# Shaping an antibody interface on the ADAMTS12 disintegrin domain

The target is the disintegrin domain of mouse ADAMTS12 (a disintegrin and metalloproteinase with thrombospondin motifs 12), and the binder is an antibody Fv.

Target sequence: VIAPGVIYDVHHQCQLQYGPNATFCQEVENVCQTLWCSVKGFCRSKLDAAADGTRCGEKKWCMAGKCITVGKKPESIPGG

Starting design: VH: QVQLQESGPGLVKPSQTLSLTCSFSGFSIDDDDAYWGWIRQPSGKGLEWLAYIIPYGNLVYNPSLKSRLTISKDTSKNQVSLKITSVTAADTAVYFCARIYSPDEEYWGQGTLVTVSS VL: DIQMTQSTSSLSASVGDRVTITCRASQRIGKDLAWYQQKPGKAVKLLIYQTDELASGVPSRFSGSGSGTDYTLTISSLQQEDFATYFCQQQLTLYRTFGQGTKLEIK

Predicted structure:
């Protein structure tokens, strides 16, 4: 089973929460704990964690709200 | 009505710390959806964001000034504050505070002049 | 940083004129562009957000347009109260940046 954040990157997750014009607000840290989305130039959050498998750094992915290093690349990465 | 009032020292000597306070009336600053921050404008020049607080205590700083800036809010006093360390003449400006509630709802104070001079 | 350029620093016009102020972004910013009005002794006022949406209480003579990197603010029939300095601002990035401003003066 592929973690949902591998299929749905942060931009898609934001679009699911706020509609098709939402994007990811990358300058706000700790994405794995709290997903922040830009809506009409404003960063907003529903205070939900980004989905498991969301990329949060080089060779790092969100798992259970934490940005962790995985010893091997996930089976697929959204956009890559 | 939302009203914002800047308070500052007027004159600061070089190398000292500049402290500014913005007081709000008509509502509490403990608002999860608003941005709270500071902009400055040197005489005859453009506008420059310095720092602001976005919801849940996250902070945004002007990257070229970040090492000298501290922004904070004090909900018990209904105030937002900015400190700028190690000031020089380049920090002489009118300083504005602002509240941004939504894409179409944004309020600025009228500004306070701070002069850095020996 | 995304740099915003307003190549005209000052513009003279008469009441009733149609005025266009331009702003260019150093990279594509989509619709995340706002316009502000500044008058001496008064609080800075948001005029336009999302490129072309009027802020509350802004007269319909103001309009905005543009896409990608090139943006304009238009005042269709200039009024006495419109003599001010106008700034564009990009809102794509969390750290927002302003253009240098265009001062609109009475001819």
């Amino acid at each position: 089973v592929i973690a949902p954040g591998v299929i749905y990157d942060v931009h898609h997750q934001c679009q699911l929460q706020y509609g098709p014009n939402a994007t990811f607000c990358q300058e706000v840290e700790n994405v794995c704990q709290t997903l922040w989305c830009s809506v009409k130039g404003f960063c907003r959050s529903k205070l939900d964690a980004a989905a498991d498998g969301t990329r949060c750094g080089e060779k790092k992915w969100c798992m259970a709200g934490k940005c962790i290093t995985v010893g091997k690349k996930p089976e697929s990465i959204p956009g890559g | 009505q939302v009203q914002l009032q800047e308070s500052g020292p007027g004159l600061v000597k070089p190398s000292q710390t500049l402290s500014l306070t913005c007081s709000f009336s008509g509502f509490s600053i403990d608002d999860d959806d608003a941005y709270w921050g500071w902009i400055r404008q040197p005489s005859g020049k453009g506008l420059e964001w310095l720092a602001y607080i976005i919801p849940y205590g996250n902070l945004v700083y002007n990257p070229s000034l970040k090492s000298r800036l501290t922004i904070s809010k004090d909900t018990s006093k209904n105030q937002v504050s900015l400190k700028i360390t190690s000031v020089t003449a380049a920090d002489t400006a009118v300083y504005f505070c602002a509240r941004i509630y939504s894409p179409d709802e944004e309020y600025w104070g009228q500004g306070t002049l701070v002069t850095v001079s020996s | 940083d995304i740099q915003m350029t307003q190549s005209t620093s000052s513009l003279s016009a008469s009441v009733g004129d149609r005025v266009t102020i331009t702003c260019r972004a150093s990279q594509r910013i989509g619709k995340d562009l706002a316009w502000y009005q500044q008058k001496p002794g008064k609080a800075v006022k948001l005029l336009i957000y999302q490129t072309d949406e009027l802020a509350s209480g802004v007269p319909s003579r103001f309009s905005g347009s543009g896409s990608g990197t090139d943006y304009t603010l238009t005042i269709s029939s200039l009024q006495q109260e419109d003599f001010a300095t106008y700034f564009c601002q990009q809102q794509l990035t969390l750290y927002r940046t302003f253009g240098q401003g265009t001062k609109l003066e009475i001819k």

The target site combines strand residues Ser38, Phe42, Cys43 and Arg44 with helical Tyr18 and loop residues Cys25 to Val28, Trp36, Lys40, Gly41, Ser45 and Leu47.

All structures here are modeled, so every effect on binding is a prediction rather than a measurement. Each variant is compared with its parent, the best design so far, which stays in place unless a replacement is stated. Numbering runs sequentially along each chain.

## CDR-H2 and CDR-H3 at the target's strands

Per the model, heavy-chain Pro55Glu/Ile100Gln probably enhances recognition of the target. The starting design has no reliable placement, whereas Glu55 in CDR-H2 now rests against target Trp36, forms a salt bridge with Arg44 and hydrogen-bonds to the Ser45 backbone. Gln100 in CDR-H3 lies against target Phe42. Charge pairing plausibly helps, although neither mutation is tested alone. This variant becomes the parent.

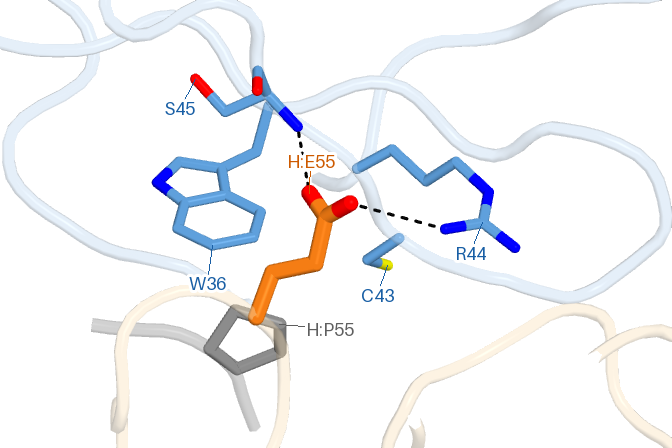
Heavy-chain Pro55Glu beside target Trp36, Cys43, Arg44 and Ser45, with the old side chain gray, the new one orange and target residues blue. Throughout, dashed lines are the polar contacts of just the one model drawn; a bond that most other predictions lack is treated as absent in the text.

Heavy-chain Tyr101Asp with light-chain Thr51Ser makes little predicted difference to complex formation. Tyr101 in CDR-H3 only grazes target Phe42 and Arg44, and aspartate still brushes Phe42. Light-chain position 51 in CDR-L2 has no lasting contact in either form, so both positions appear peripheral.

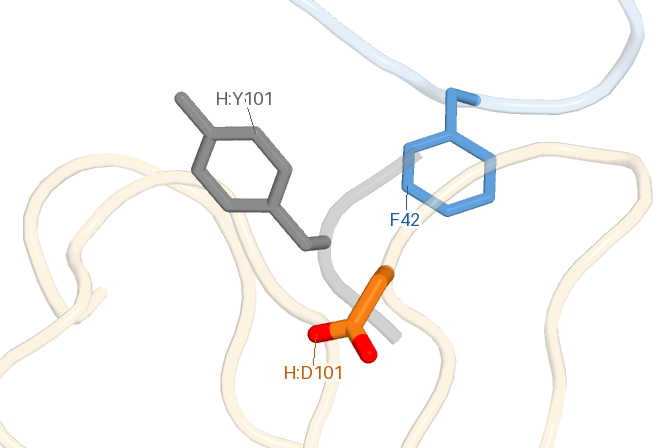
Heavy-chain Tyr101Asp near target Phe42.

## The contacts around target Phe42 and Trp36

For heavy-chain Tyr35Val/Pro103Tyr with light-chain Leu94Lys, we expect weaker binding than the parent's. In the parent, Tyr35 in CDR-H1 meets target Phe42 and hydrogen-bonds to the Cys43 backbone, Pro103 in CDR-H3 lies against target Lys40 and Phe42, and Leu94 in CDR-L3 touches target Glu27 and Cys43. The variant cannot be placed reliably. Losing a ring, adding bulk or putting a charge into a packed position could each be responsible.

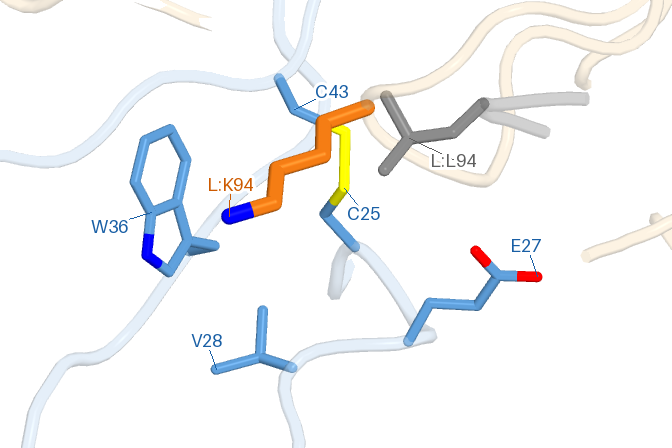
Light-chain Leu94Lys with target Cys25, Glu27, Val28, Trp36 and Cys43.

The model suggests that heavy-chain Tyr56Ile/Tyr101Leu leaves the interface about as strong as before. Tyr56 in CDR-H2 contacts target Trp36, Ser45 and Leu47, but isoleucine holds none of them; Leu101 still skims target Phe42. The binder shifts and loses the salt bridge from heavy-chain Glu55. New contacts may compensate, including heavy-chain Asp33 against target Arg44.

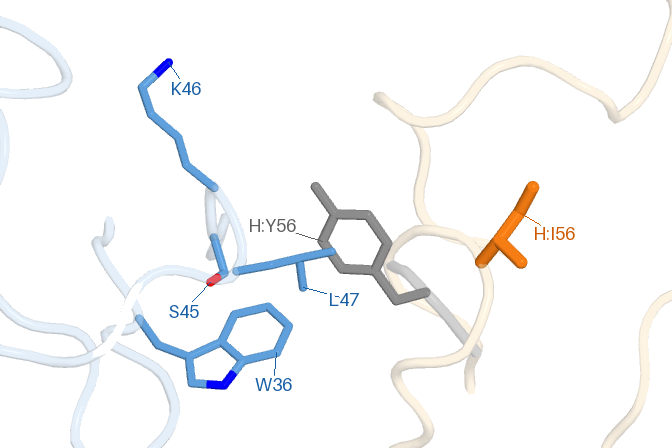
Heavy-chain Tyr56Ile with target Trp36, Ser45, Lys46 and Leu47.

In the model, heavy-chain Tyr35Leu with light-chain Tyr95Lys probably impairs recognition. The parent's tyrosines rest on target Phe42 and Glu27, respectively, and without them no dependable arrangement emerges. Both variants with an aliphatic residue at heavy-chain position 35 fare poorly, suggesting that the ring suits target Phe42, though both carry other mutations.

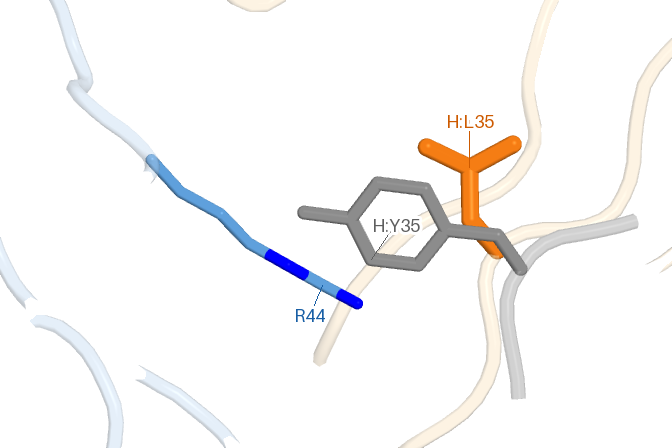
Heavy-chain Tyr35Leu near target Arg44, with the old binder overlaid on the new pose.

The predicted consequence of heavy-chain Ile29Val/Tyr56His/Asn58Lys is a large gain in complex formation. Like tyrosine, His56 fits against target Trp36, Ser45 and Leu47 and hydrogen-bonds to the Ser45 backbone. In the heavy chain, Lys58 retains contact with target Trp36, while Val29 stays off the interface. Elsewhere, heavy-chain Lys66 gains a salt bridge to target Glu29, and light-chain Thr93 and Leu94 reach target Gln26 and Cys25. The smaller ring or added charge may improve seating, but the local contacts do not explain so large an effect. All three mutations enter the parent.

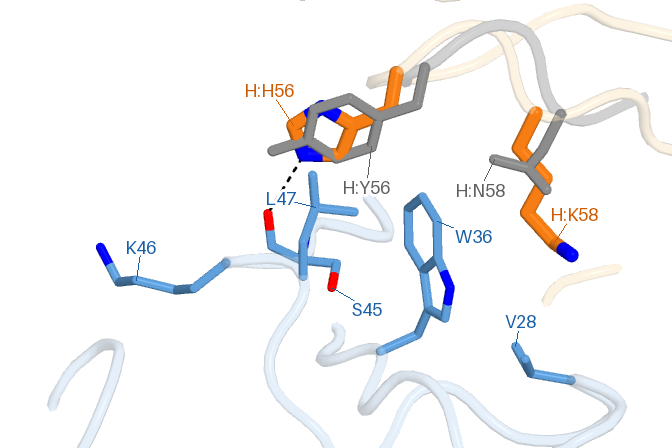
Heavy-chain Tyr56His/Asn58Lys with target Val28, Trp36, Ser45, Lys46 and Leu47.

## CDR-H2 beside target Arg44

With heavy-chain Glu55Pro/Gln100Pro/Ser102Gly and light-chain Tyr95Thr, expected binding is on par with the parent's. Pro55 keeps target Trp36 but cannot pair with Arg44, and light-chain Thr95 lets go of target Glu27. The two CDR-H3 positions remain beside target Phe42. New contacts from heavy-chain Ile54 and Lys58 to target Val28 may offset the losses.

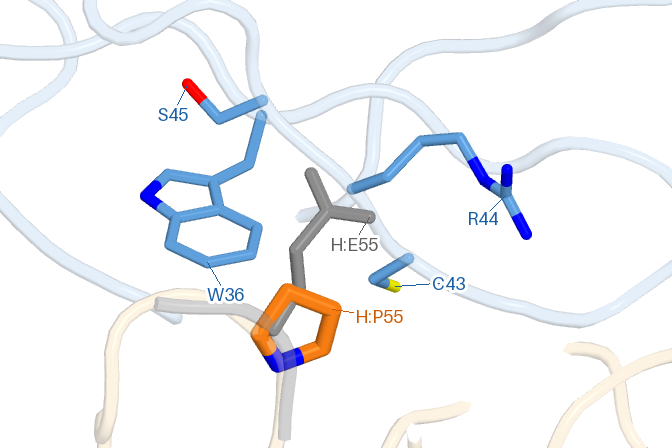
Heavy-chain Glu55Pro with target Trp36, Cys43, Arg44 and Ser45.

The model indicates that heavy-chain Glu55Pro/His56Tyr/Gln100Pro weakens the interface. The salt bridge to target Arg44 disappears again, while heavy-chain positions 56 and 100 keep their partners. The preceding variant tolerates both prolines, which points to a preference for histidine at position 56. That remains an inference, since the two variants also differ elsewhere.

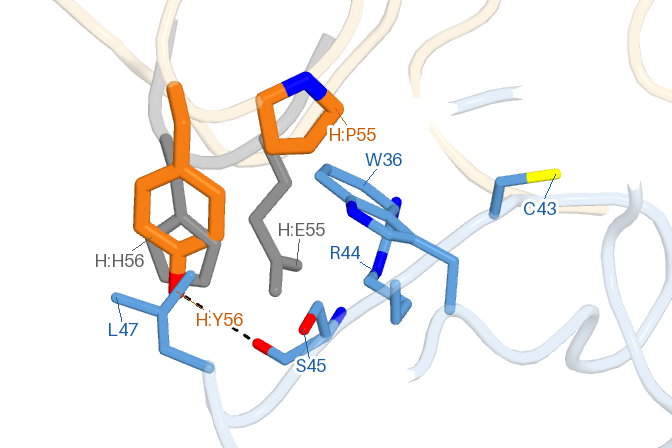
Heavy-chain Glu55Pro/His56Tyr with target Trp36, Cys43, Arg44, Ser45 and Leu47.

According to the model, heavy-chain Glu55Pro/Gln100Ala/Ser102Gly with light-chain Asp32Tyr probably leaves recognition intact. Pairing with target Arg44 is lost, but even alanine at heavy-chain position 100 reaches target Phe42. Tyr32 in CDR-L1 trades a hydrogen bond to the target Gly41 backbone for packing against Lys40 and Gly41. Both variants that tolerate Glu55Pro also carry heavy-chain Gly102, whose flexibility may help.

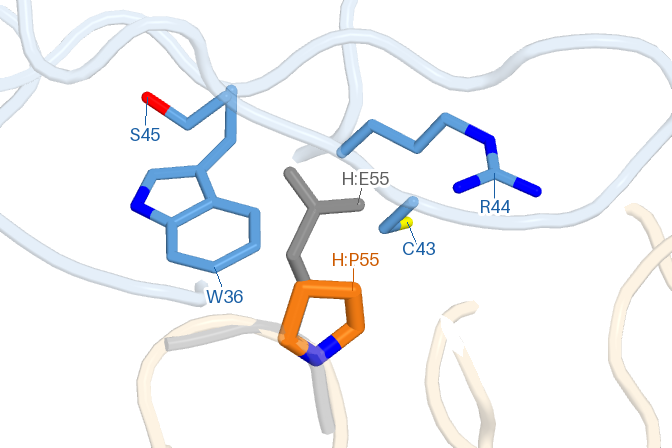
Heavy-chain Glu55Pro beside target Trp36 and Cys43 to Ser45.

## The contacts around target Gly41 and Glu27

Light-chain Asp32Asn/Gln50Leu brings a large predicted loss in complex formation. Asn32 only brushes target Lys40 and Gly41, giving up aspartate's hydrogen bond, while Leu50 in CDR-L2 still lies against target Lys40. Heavy-chain contacts with target Ser45 also loosen. Removing a negative charge and a polar amide together may leave the target lysine in poorer surroundings.

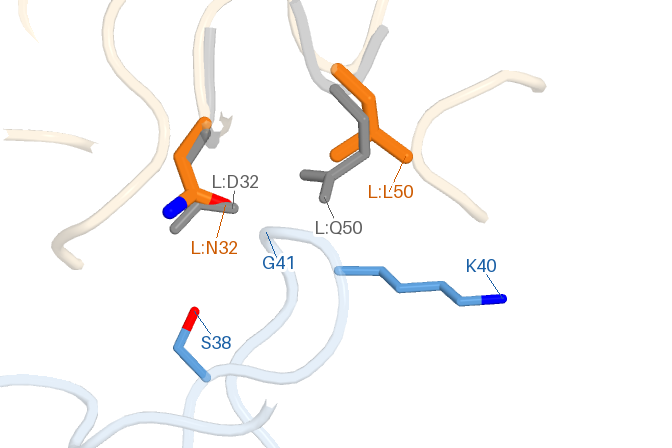
Light-chain Asp32Asn/Gln50Leu with target Ser38, Lys40 and Gly41.

We expect heavy-chain Asp33Glu/Lys58Phe/Gln100Phe/Tyr101Val to bind more weakly than the parent. The phenylalanines preserve contact with target Trp36 and Phe42, while heavy-chain Glu33 loses its marginal contacts and Val101 stays peripheral. Light-chain Gln50 and Thr93 lose packing against target Lys40, Gln26 and Glu27. The added bulk may disturb the seating of the light chain.

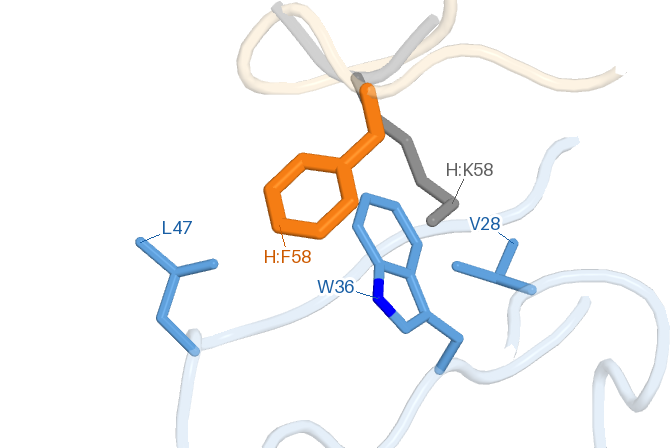
Heavy-chain Lys58Phe with target Val28, Trp36 and Leu47.

As modeled, heavy-chain His56Ser/Lys58Met with light-chain Thr93Lys/Arg96Trp greatly weakens the interface. The binder sits differently: Ser56 abandons target Trp36, Ser45 and Leu47, and heavy-chain Met58 moves to target Leu47. In CDR-L3, Lys93 exchanges target Gln26 and Glu27 for Val28, and light-chain Trp96 meets target Phe42 in place of the hydrogen bond to Gly41. With so many anchors altered, no single cause can be assigned.

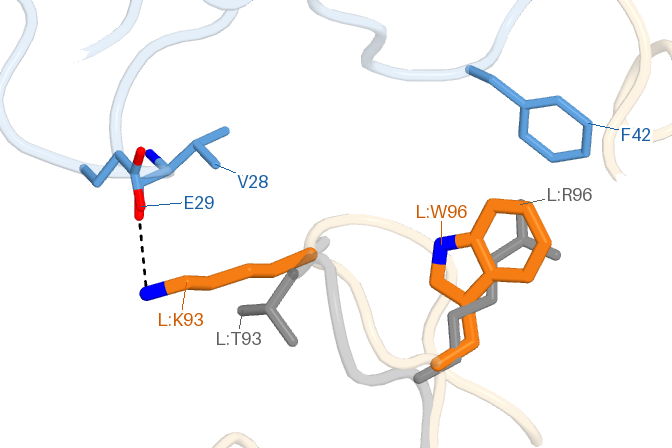
Light-chain Thr93Lys/Arg96Trp with target Val28, Glu29 and Phe42, the old binder overlaid on the new pose.

Per the model, heavy-chain Gln100Pro/Tyr101Glu with light-chain Thr93Ser/Tyr95Thr probably impairs recognition. Heavy-chain Pro100 keeps target Phe42, from which the new glutamate drifts away. Light-chain Ser93 loses target Gln26 and the hydrogen bond to Glu27, and light-chain Thr95 disengages. Since Tyr95Thr is tolerated earlier, loosening two holds on target Glu27 at once may be the cost.

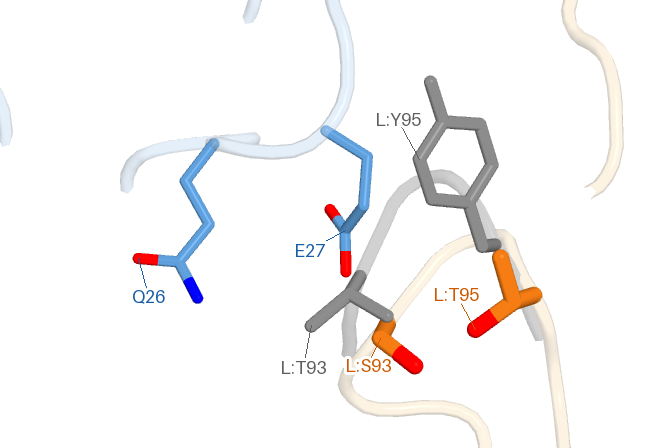
Light-chain Thr93Ser/Tyr95Thr with target Gln26 and Glu27.

For heavy-chain Ala34Val/Trp36Tyr/Tyr101Asp with light-chain Leu92Tyr, the computed result is a slight gain in complex formation. Leu92 in CDR-L3 only skims target Thr23, Gln26 and Ser38, whereas the larger tyrosine settles against Gln26. Light-chain Gln50 adds a hydrogen bond to the target Lys40 backbone, although heavy-chain Lys66 loses its salt bridge. The mutated heavy-chain positions make little or no contact, so the light-chain tyrosine is a plausible but unproven contributor. This variant becomes the parent.

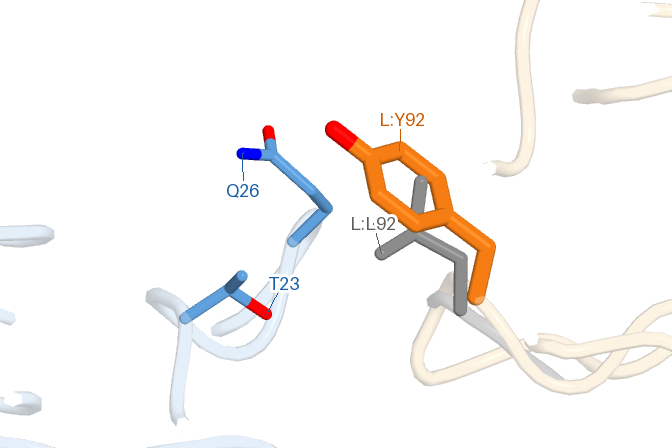
Light-chain Leu92Tyr with target Thr23 and Gln26.

## CDR-L2 at target Lys40, and the other loops

Light-chain Gln50Tyr/Leu94Asn is expected to bind about as well as the parent. Tyr50 gives up the hydrogen bond but spans target Asn21 and Lys40. Light-chain Asn94 keeps target Val28 and bonds to the Glu27 backbone, while losing leucine's packing with Cys25, Glu27 and Cys43. A new salt bridge from heavy-chain Lys58 to target Glu29 may balance the exchange.

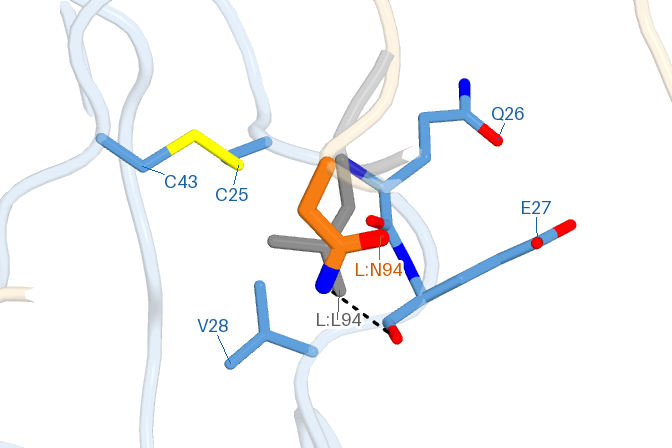
Light-chain Leu94Asn with target Cys25 to Val28 and Cys43.

The model says that heavy-chain Tyr35Asp/Glu55Pro/Gln100Ala with light-chain Gln50Tyr weakens the interface. Asp35 takes over the salt bridge to target Arg44 and still touches Phe42, but loses the bond to the Cys43 backbone. Heavy-chain Pro55 leaves target Trp36 and Ser45. The other two mutations retain their packing and are tolerated elsewhere, so the relocated charge appears a poor substitute for heavy-chain Tyr35 and Glu55 together.

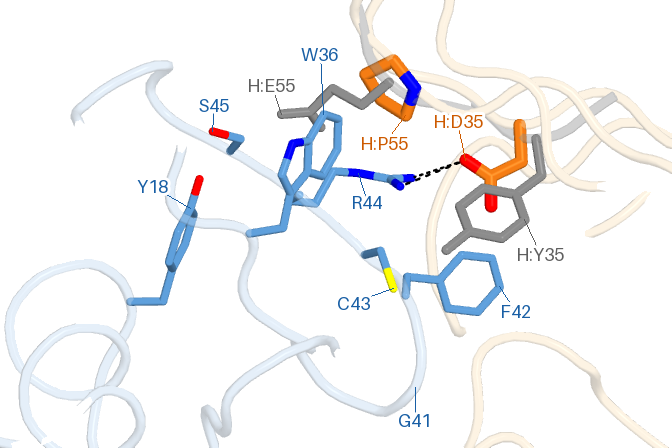
Heavy-chain Tyr35Asp/Glu55Pro with target Tyr18, Trp36 and Gly41 to Ser45.

In the model, heavy-chain Asp33Tyr with light-chain Gln50Trp probably preserves recognition. Position 33 in CDR-H1 only grazes target Phe42 and Arg44 with either side chain. Light-chain Trp50 replaces glutamine's hydrogen bond with packing across target Asn21 and Lys40, suggesting room for a large ring.

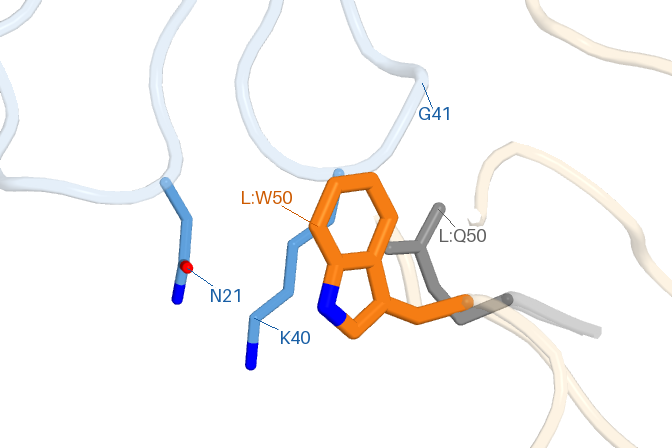
Light-chain Gln50Trp with target Asn21, Lys40 and Gly41.

Heavy-chain Leu59Ile/Ser102Gly with light-chain Gln50Tyr/Tyr95Thr makes no appreciable predicted difference to complex formation. Both heavy-chain positions contribute little direct contact before or after. Light-chain Thr95 releases target Glu27, perhaps offset by light-chain Tyr50, which lies against target Lys40 and hydrogen-bonds to Asn21.

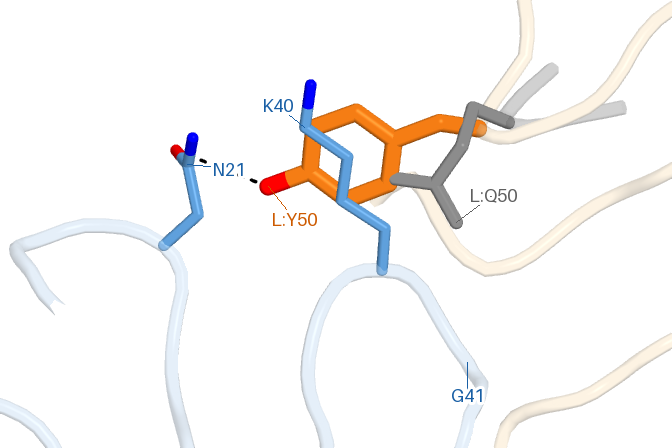
Light-chain Gln50Tyr with target Asn21, Lys40 and Gly41.

For heavy-chain His56Phe with light-chain Arg96Ser, we expect much weaker binding than the parent's. The original residues hydrogen-bond to the target backbone at Ser45 and Gly41, respectively, and the variant has no reliable placement. Phenylalanine lacks a polar ring atom and serine lacks arginine's reach, so either or both may remove an anchor.

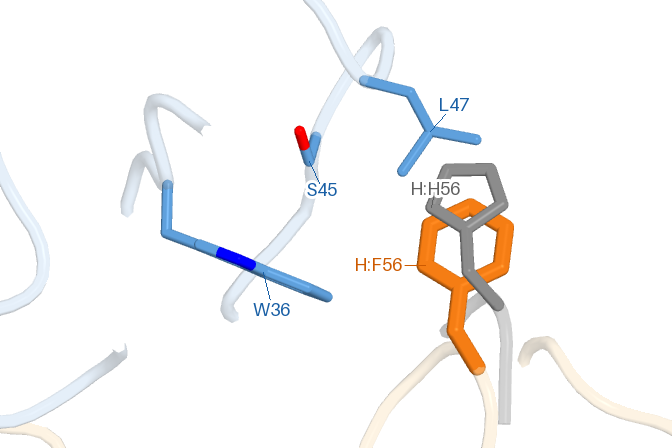
Heavy-chain His56Phe with target Trp36, Ser45 and Leu47.

## The whole interface

The best design carries heavy-chain Ile29Val/Ala34Val/Trp36Tyr/Pro55Glu/Tyr56His/Asn58Lys/Ile100Gln/Tyr101Asp and light-chain Leu92Tyr. Its predicted binding is far better than the starting design's, with moderate confidence in the modeled interface.

Final design: VH: QVQLQESGPGLVKPSQTLSLTCSFSGFSVDDDDVYYGWIRQPSGKGLEWLAYIIEHGKLVYNPSLKSRLTISKDTSKNQVSLKITSVTAADTAVYFCARQDSPDEEYWGQGTLVTVSS VL: DIQMTQSTSSLSASVGDRVTITCRASQRIGKDLAWYQQKPGKAVKLLIYQTDELASGVPSRFSGSGSGTDYTLTISSLQQEDFATYFCQQQYTLYRTFGQGTKLEIK

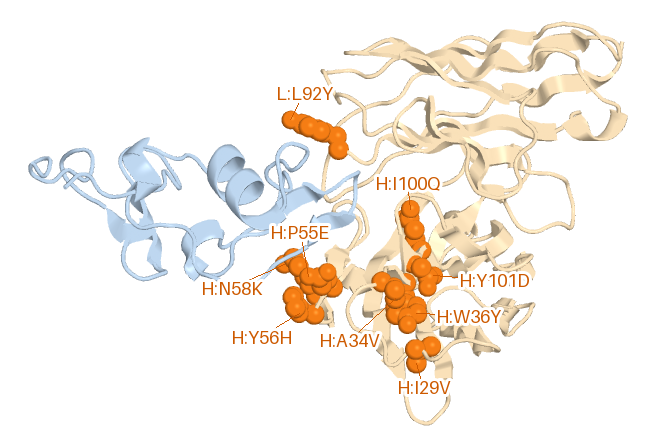
The final complex, with the target pale blue, the binder pale orange and side chains that differ from the start as orange spheres.

On the heavy chain, the predictions favor Tyr35 and Pro103 against target Phe42. Around target Trp36, they favor a CDR-H2 with hydrophobic Ile54, acidic Glu55, a small polar ring at His56 and long, basic Lys58. The glutamate pairs with target Arg44, although some combinations do without it.

On the light chain, they favor Tyr92, Thr93, Leu94 and Tyr95 for packing and hydrogen bonds along target Cys25 to Val28, with light-chain Arg96 reaching the target Gly41 backbone. Near target Lys40, light-chain position 32 accepts aspartate or tyrosine, and position 50 accepts glutamine, tyrosine or tryptophan.

The predictions disfavor removing the heavy-chain Tyr35 ring, replacing heavy-chain His56 and light-chain Arg96 together, shortening both light-chain Thr93 and Tyr95, and combining light-chain Asn32 with Leu50. Each of these preferences is inferred from mutations made in combination.